Designing a minibinder against an archaeal hydrolase

The target is L-2-amino-thiazoline-4-carboxylic acid hydrolase from Archaea, possibly a single domain of it: MSIEADMSKLIQPKQSRSLEERYEMLRKTLAHYLLLQVGTFVAAAGFDAIGPAMDILTNMKAELKVQDIKAKPNVSRVEALSQNLAESMGETFDSDYDIETGEGFRTVRLDRCGCIESVVAQAESYGLTKAQARSIFCGTCMSSYRKAAGTLEVSFKGKLRGAHGCSMSFSTNSQTP

The starting design is a minibinder of 68 residues: MTEEKRRRKRELRRMELIEEEVEELLDMLIEIFEEDGFGGFGAEDREKFLRLADFVRAEVQEEKEKDR

Co-folded model of the target and the binder:
Amino acid sequence: MSIEADMSKLIQPKQSRSLEERYEMLRKTLAHYLLLQVGTFVAAAGFDAIGPAMDILTNMKAELKVQDIKAKPNVSRVEALSQNLAESMGETFDSDYDIETGEGFRTVRLDRCGCIESVVAQAESYGLTKAQARSIFCGTCMSSYRKAAGTLEVSFKGKLRGAHGCSMSFSTNSQTP
Amino acid sequence: MTEEKRRRKRELRRMELIEEEVEELLDMLIEIFEEDGFGGFGAEDREKFLRLADFVRAEVQEEKEKDR
Repeated sequence: MSIEADMSKLIQPKQSRSLEERYEMLRKTLAHYLLLQVGTFVAAAGFDAIGPAMDILTNMKAELKVQDIKAKPNVSRVEALSQNLAESMGETFDSDYDIETGEGFRTVRLDRCGCIESVVAQAESYGLTKAQARSIFCGTCMSSYRKAAGTLEVSFKGKLRGAHGCSMSFSTNSQTP
Repeated sequence: MTEEKRRRKRELRRMELIEEEVEELLDMLIEIFEEDGFGGFGAEDREKFLRLADFVRAEVQEEKEKDR
């Protein structure tokens, strides 16, 4: 199975590109970066290494989220987690998302995640089915928030939605909508 | 602030966020390969990730320079 992809087909000539087109190019480049990391793990240690490697990434990402949130002791942990997700997956990737706010909870709902949309569009060039890419990358993303929430003593509930979406709920009273 | 200036500010911020994500992932990948038993990067693989990070960094810097 070929893990390498041809970057030349993604990188457009620099002439006359709008700011929006440059952003779209960078978003696609990050999707390539994400897929390339899986290919590198496979090249180094085989397909069976993907799970263990992504588990390590999950822990590292979760720890960074916990550190960032604990550095803001006057911000609700539920609010801080929901805002972290909205910025990192919502705004960064120009996703279609909203935040449902209630007493003691926040639910970030992504109808279309720009990150996974970009990743699954290129997955076959890296020898992954769309379902495999979804499982690997959305699984890592959701697990990092679940683990960060657990460390912060925040209840977590997450699910995948449609082809490119998800929903993650954070609550302080073990009551998740 | 005009609608075009608002759009530019939003898009530039998103490009900066992508750069931050790329840098963070690079640091994590180096740590995993060098400290967690995956044998470190091969030189060719490391160079691919460094070139992608350099590309992203350069694109963001160029857009930021347009505001000066």

The site is mostly helical. The target's Leu19, Tyr23, Leu26, Leu30, Tyr33, Phe41, Ile56, Leu57 and Met60 form a long hydrophobic surface, with Glu87, Glu91 and Asp94 on one flank and Lys14 and Arg22 on another. The binder lays two helices and their connecting loop along it. All structures and binding effects here are computed, and none is measured. Each variant is made from, and compared with, the best design so far, which we call the template.

We begin with glutamate 24 to aspartate, in the binder's first helix. Grafting this substitution onto the template improves its predicted grip on the target. Both side chains rest against the target's Leu64, and the new one keeps the negative charge while being one carbon shorter. Elsewhere, binder Glu63 stops packing against target Arg22. These contacts offer no clear reason for the gain. Asp24 is carried forward.

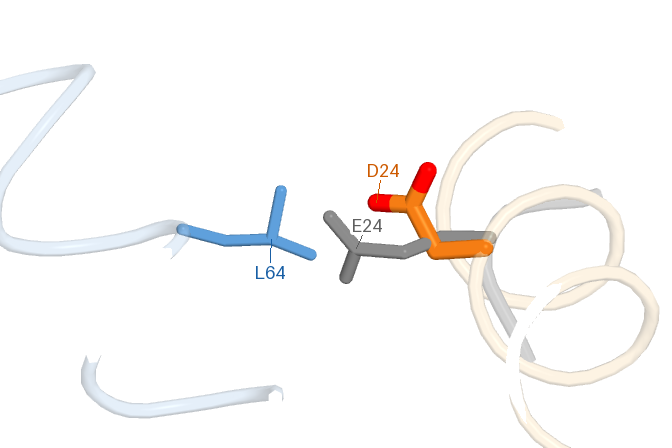
Glutamate 24 to aspartate beside target Leu64, with the old side chain in gray, the new one in orange and target residues in blue. Dashes in these pictures mark polar contacts in a single prediction; the text follows the consensus of the predictions, so the two can differ.

The next variant combines leucine 26 to lysine, phenylalanine 38 to tyrosine and glutamate 62 to lysine. According to the prediction, these make the binder far worse at holding the target. Position 26 only grazes target Tyr33 in either form, and loop position 38 stays against target Ala53 and Ile56. The clearest change is in the second helix, where Glu62 forms a salt bridge with target Arg22 and lysine finds no steady partner. Putting a positive charge near an arginine is a plausible cost, although the three effects cannot be separated. The template stays.

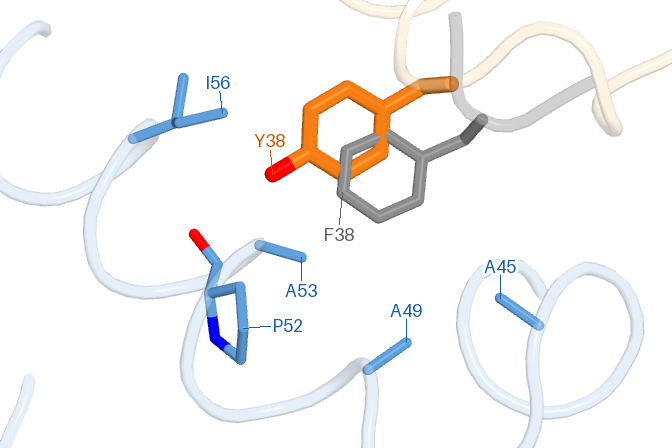
Phenylalanine 38 to tyrosine, with target Ala45, Ala49, Pro52, Ala53 and Ile56.

Following arginine 14 to glutamate, isoleucine 32 to leucine and glutamate 63 to arginine, the binder is expected to bind much more weakly. The model cannot place it reliably, so we have only the old contacts to reason from. Arg14 pairs with target Glu91 and Asp94, Glu63 pairs with target Arg22, and Ile32 nestles among target Phe41, Ile56, Leu57 and Met60. Both charge reversals would turn attraction into repulsion, and leucine may fit differently too. We keep the template.

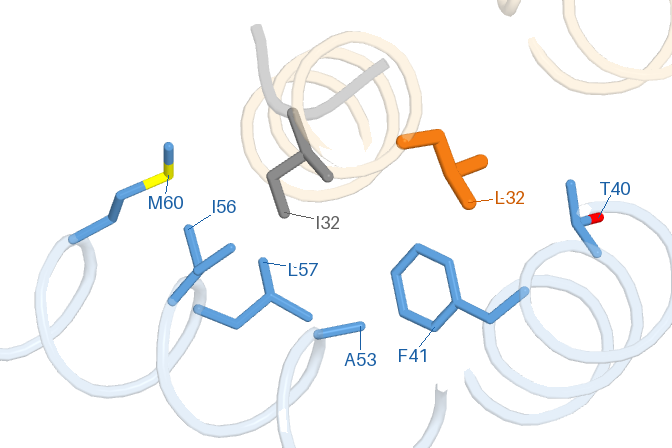
Isoleucine 32 to leucine, with the variant laid onto the template's pose, near target Phe41, Ile56, Leu57 and Met60.

Now take arginine 14 to methionine alone. Predicted affinity drops sharply, and again no dependable binding arrangement emerges. In the template, this first-helix arginine lies against target Tyr23, hydrogen-bonds to the backbone of target Glu91, and forms salt bridges with that residue and Asp94. Methionine is also long and flexible, but has no charge and cannot donate the hydrogen bond. We infer that the charged tip matters, which fits the preceding variant as well. Arg14 stays.

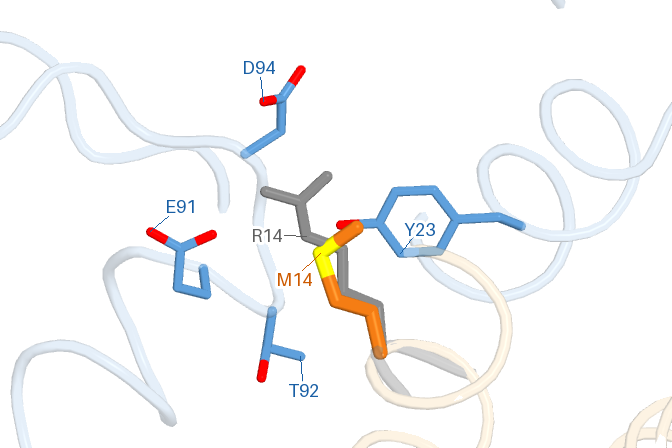
Arginine 14 to methionine, with target Tyr23, Glu91, Thr92 and Asp94.

Changing alanine 53 to aspartate, in the binder's second helix, leaves the modelled hold on the target tighter. Either side chain makes only glancing contact with target Tyr33. Farther along the helix, Glu63 resumes packing against target Arg22. The benefit may be indirect, since the contacts at position 53 do not account for it. Asp53 joins the template.

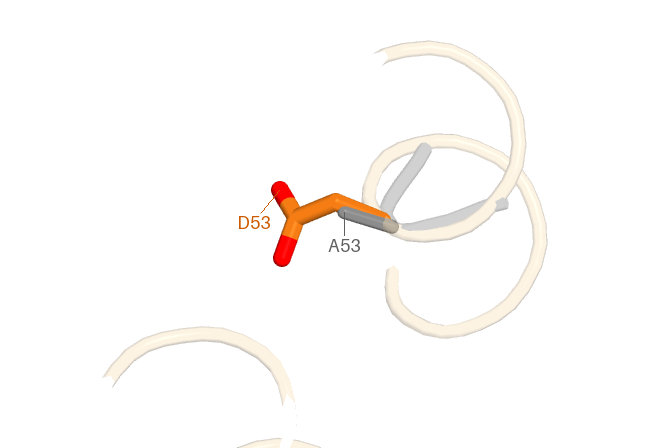
Alanine 53 to aspartate, with no target residue near enough to be drawn.

Next comes lysine 48 to arginine, and in the prediction this variant binds more weakly than the template. The lysine, in the second helix, has no lasting contact with the target, whereas arginine reaches target Leu36. Meanwhile, binder Glu62 loses its packing against target Arg22. The cause of the decline is unclear, but notice that a new contact need not be a gain. Lys48 is retained.

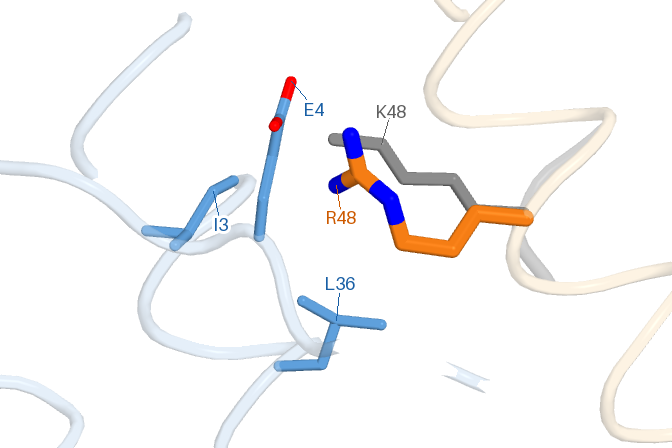
Lysine 48 to arginine, with target Ile3, Glu4 and Leu36.

Grafting methionine 28 to proline, phenylalanine 38 to methionine and phenylalanine 49 to leucine onto the template greatly loosens its predicted grip. Where this variant would sit is uncertain. In the template, Met28 lies on target Leu57, Met60, Lys61 and Leu64, Phe38 covers target Ala49 and Ala53, and Phe49 meets target Tyr33, Leu36, Gln37 and Thr40. Proline lacks the backbone NH that a helix uses for hydrogen bonding, and the other substitutions remove broad aromatic faces. Any of these could contribute, and none is kept.

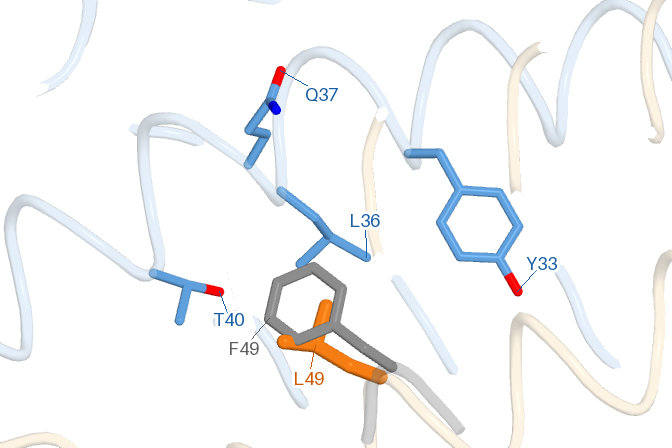
Phenylalanine 49 to leucine, with target Tyr33, Leu36, Gln37 and Thr40.

According to the prediction, glutamate 11 to asparagine makes the binder about as good as before at holding the target. Both residues touch target Leu19 from the first helix. Binder Arg10 gains a salt bridge to target Glu91, while binder Glu59 loses one to target Arg17. The negative charge at position 11 therefore seems dispensable, as we might expect beside a leucine. The template is unchanged.

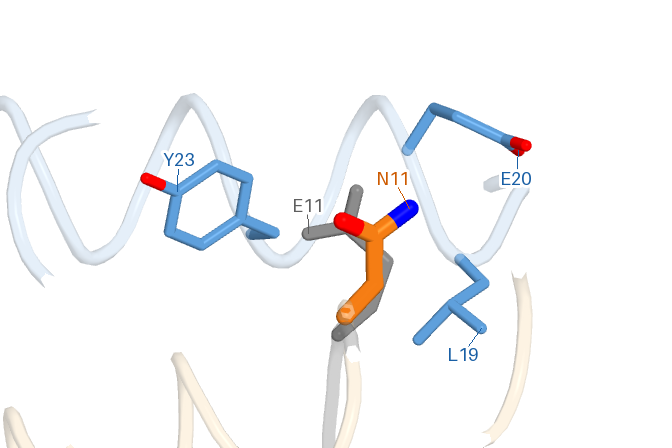
Glutamate 11 to asparagine, with target Leu19, Glu20 and Tyr23.

Following glutamate 11 to tyrosine, arginine 14 to histidine and leucine 17 to phenylalanine, computed binding is far weaker. The model finds no convincing placement. Rings now replace the side chains that met target Leu19, the Glu91 and Asp94 pair, and Glu87 and Thr92, respectively. Histidine is shorter than arginine and mostly neutral, so, given the methionine result, losing Arg14 may be explanation enough. We cannot judge the other two substitutions, and the template stands.

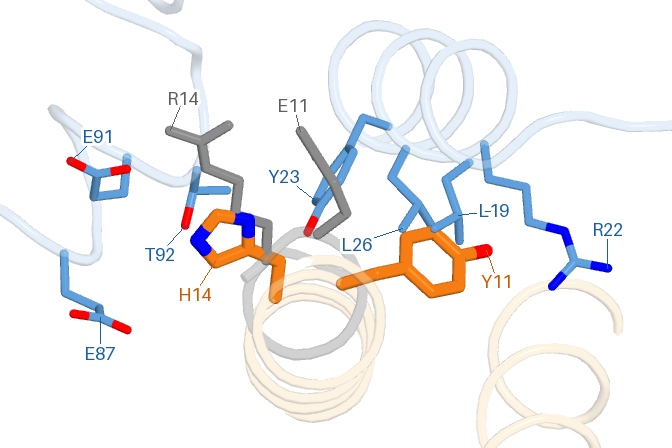
Arginine 14 to histidine and glutamate 11 to tyrosine, with target residues including Leu19, Tyr23, Glu87 and Glu91.

For leucine 17 to isoleucine, predicted affinity stays about the same. Each isomer packs against target Glu87 and Thr92. Other contacts shift in both directions: binder Lys48 pairs with target Glu4, for example, while binder Leu29 leaves target Gln37. This polar edge of the site appears indifferent to where the side chain branches. The substitution is not adopted.

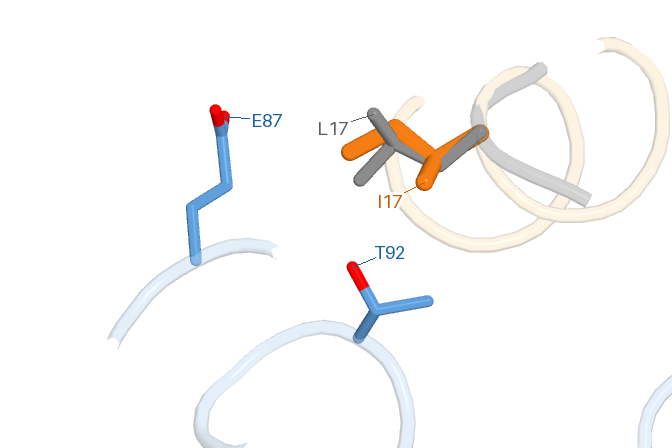
Leucine 17 to isoleucine, with target Glu87 and Thr92.

Changing glutamate 35 to proline leaves the modelled hold much looser. The glutamate, at the end of the first helix, only brushes target Ile56, and proline makes no consistent contact. So small a loss hardly explains the result. More likely, proline distorts the end of the helix and the loop that presents the binder's Asp36 and Phe38. We retain Glu35.

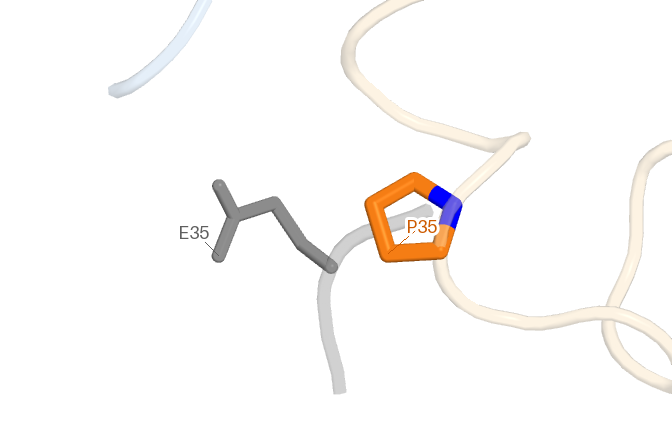
Glutamate 35 to proline, with the template laid onto the variant's pose and no target residue close enough to be drawn.

Now compare the template with a variant carrying glutamate 11 to leucine, leucine 17 to lysine and leucine 52 to isoleucine: the variant is predicted to bind tighter. Leu11 keeps target Leu19 and extends to Glu20 and Tyr23, a sensible setting for a hydrophobic side chain. Lys17 keeps target Thr92 but no longer packs on Glu87, and forms no salt bridge despite the nearby acids. Ile52 stays on target Tyr33 and trades His32 for Met7. Better hydrophobic packing is a reasonable inference, but the credit belongs to the set. All three enter the template.

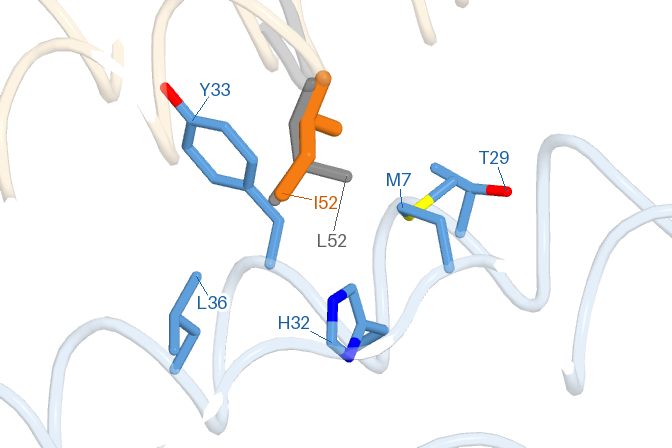
Leucine 52 to isoleucine, with target Met7, Thr29, His32, Tyr33 and Leu36.

Grafting leucine 25 to histidine onto the template leaves its predicted grip essentially unchanged. Leucine, midway along the first helix, packs against target Tyr33 and Leu34. Histidine keeps these, reaches target Leu57 and Lys61, and hydrogen-bonds to Gln37 and Lys61. Perhaps the cost of stripping water from a polar ring cancels the new bonds. Leu25 remains.

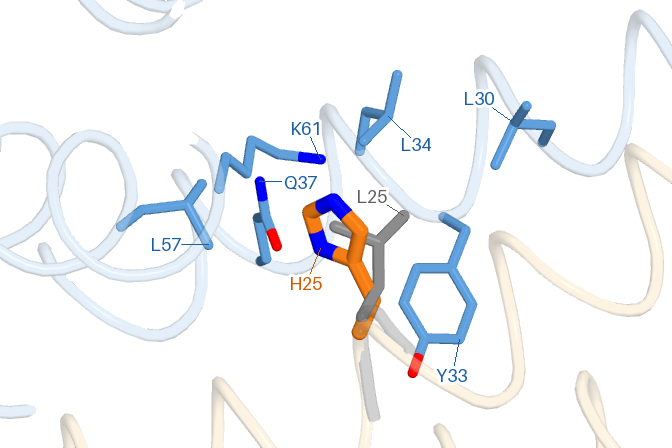
Leucine 25 to histidine, with target Leu30, Tyr33, Leu34, Gln37, Leu57 and Lys61.

According to the prediction, leucine 11 to isoleucine, phenylalanine 49 to tyrosine and glutamate 59 to tyrosine together make the binder worse at holding the target. Ile11 keeps the same neighbours. Tyr49 adds hydrogen bonds to target Thr40 and to the backbone of Leu36 and Gln37. Tyr59 still packs on target Met25 and Leu26, and now on Arg22, but gives up the glutamate's salt bridges with Arg17 and Arg22. Losing that charge pairing may outweigh the added bonds, though no variant isolates it. The template stays.

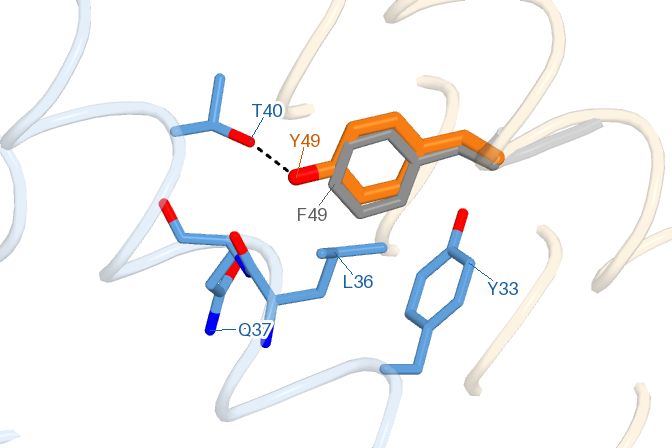
Phenylalanine 49 to tyrosine, with target Tyr33, Leu36, Gln37 and Thr40.

Following leucine 29 to lysine, phenylalanine 38 to tyrosine and lysine 66 to arginine, the binder is expected to bind more weakly. Leu29 packs on target Gln37 and Phe41, whereas lysine merely skims Gln37 and Thr40. Tyr38 moves from target Ala49 and Ala53 to Ile56, and binder Phe33 loses target Ala44. Arg66 hydrogen-bonds to the backbone of target Arg17 but remains a positive charge near Arg22. Disturbed hydrophobic packing around target Phe41 is a plausible cause, without our knowing which substitution matters most. None is carried forward.

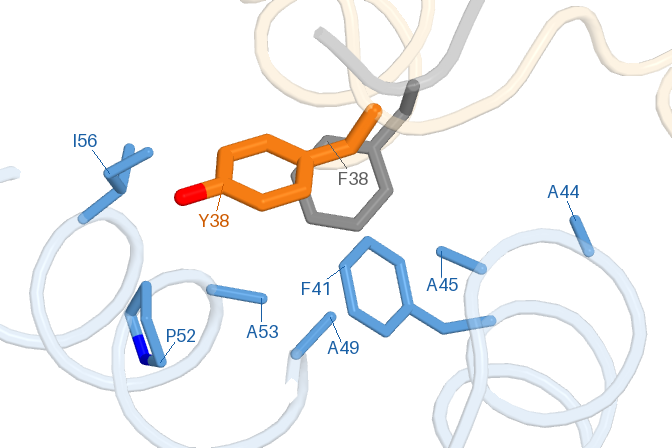
Phenylalanine 38 to tyrosine, with target residues including Phe41, Ala44, Ala49, Ala53 and Ile56.

The best design overall carries Leu11, Lys17, Asp24, Ile52 and Asp53. Its interface is modelled with confidence, and it is predicted to bind far better than the starting design.

Its sequence is: MTEEKRRRKRLLRRMEKIEEEVEDLLDMLIEIFEEDGFGGFGAEDREKFLRIDDFVRAEVQEEKEKDR

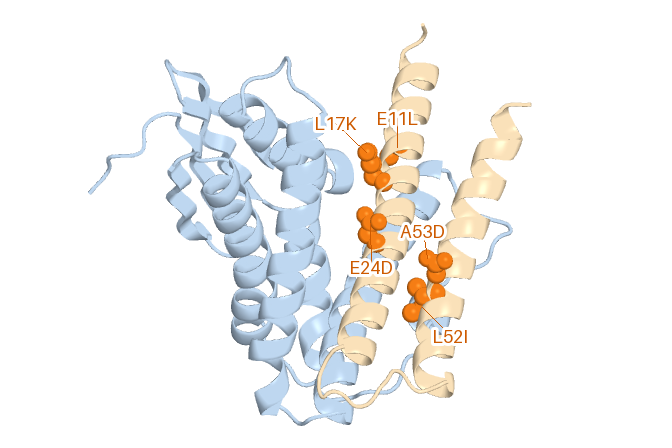
The final complex, with the target in pale blue, the binder in pale orange and the side chains that differ from the start as orange spheres.

For this target, the predictions most clearly favor arginine at binder position 14, facing target Glu91 and Asp94. They also appear to favor glutamates at 59, 62 and 63, facing the basic patch around target Arg22, although those were changed only in combinations. Between the charged flanks, the modelled interface rests on the binder's hydrophobic Met15, Ile18, Leu25, Met28, Leu29, Ile32, Phe33, Phe38, Phe49 and Phe55, with histidine tolerated at 25. Aspartate is favored at 24 and at 53, for reasons the contacts leave open, and Leu11, Lys17 and Ile52 are favored as a group.

The predictions argue against replacing Arg14, putting arginine at 48 or putting proline at 35. Less directly, they argue against reversing paired charges, placing proline within the first helix and introducing polar groups at 29 and 38. Extra contacts or hydrogen bonds alone do not ensure tighter predicted binding.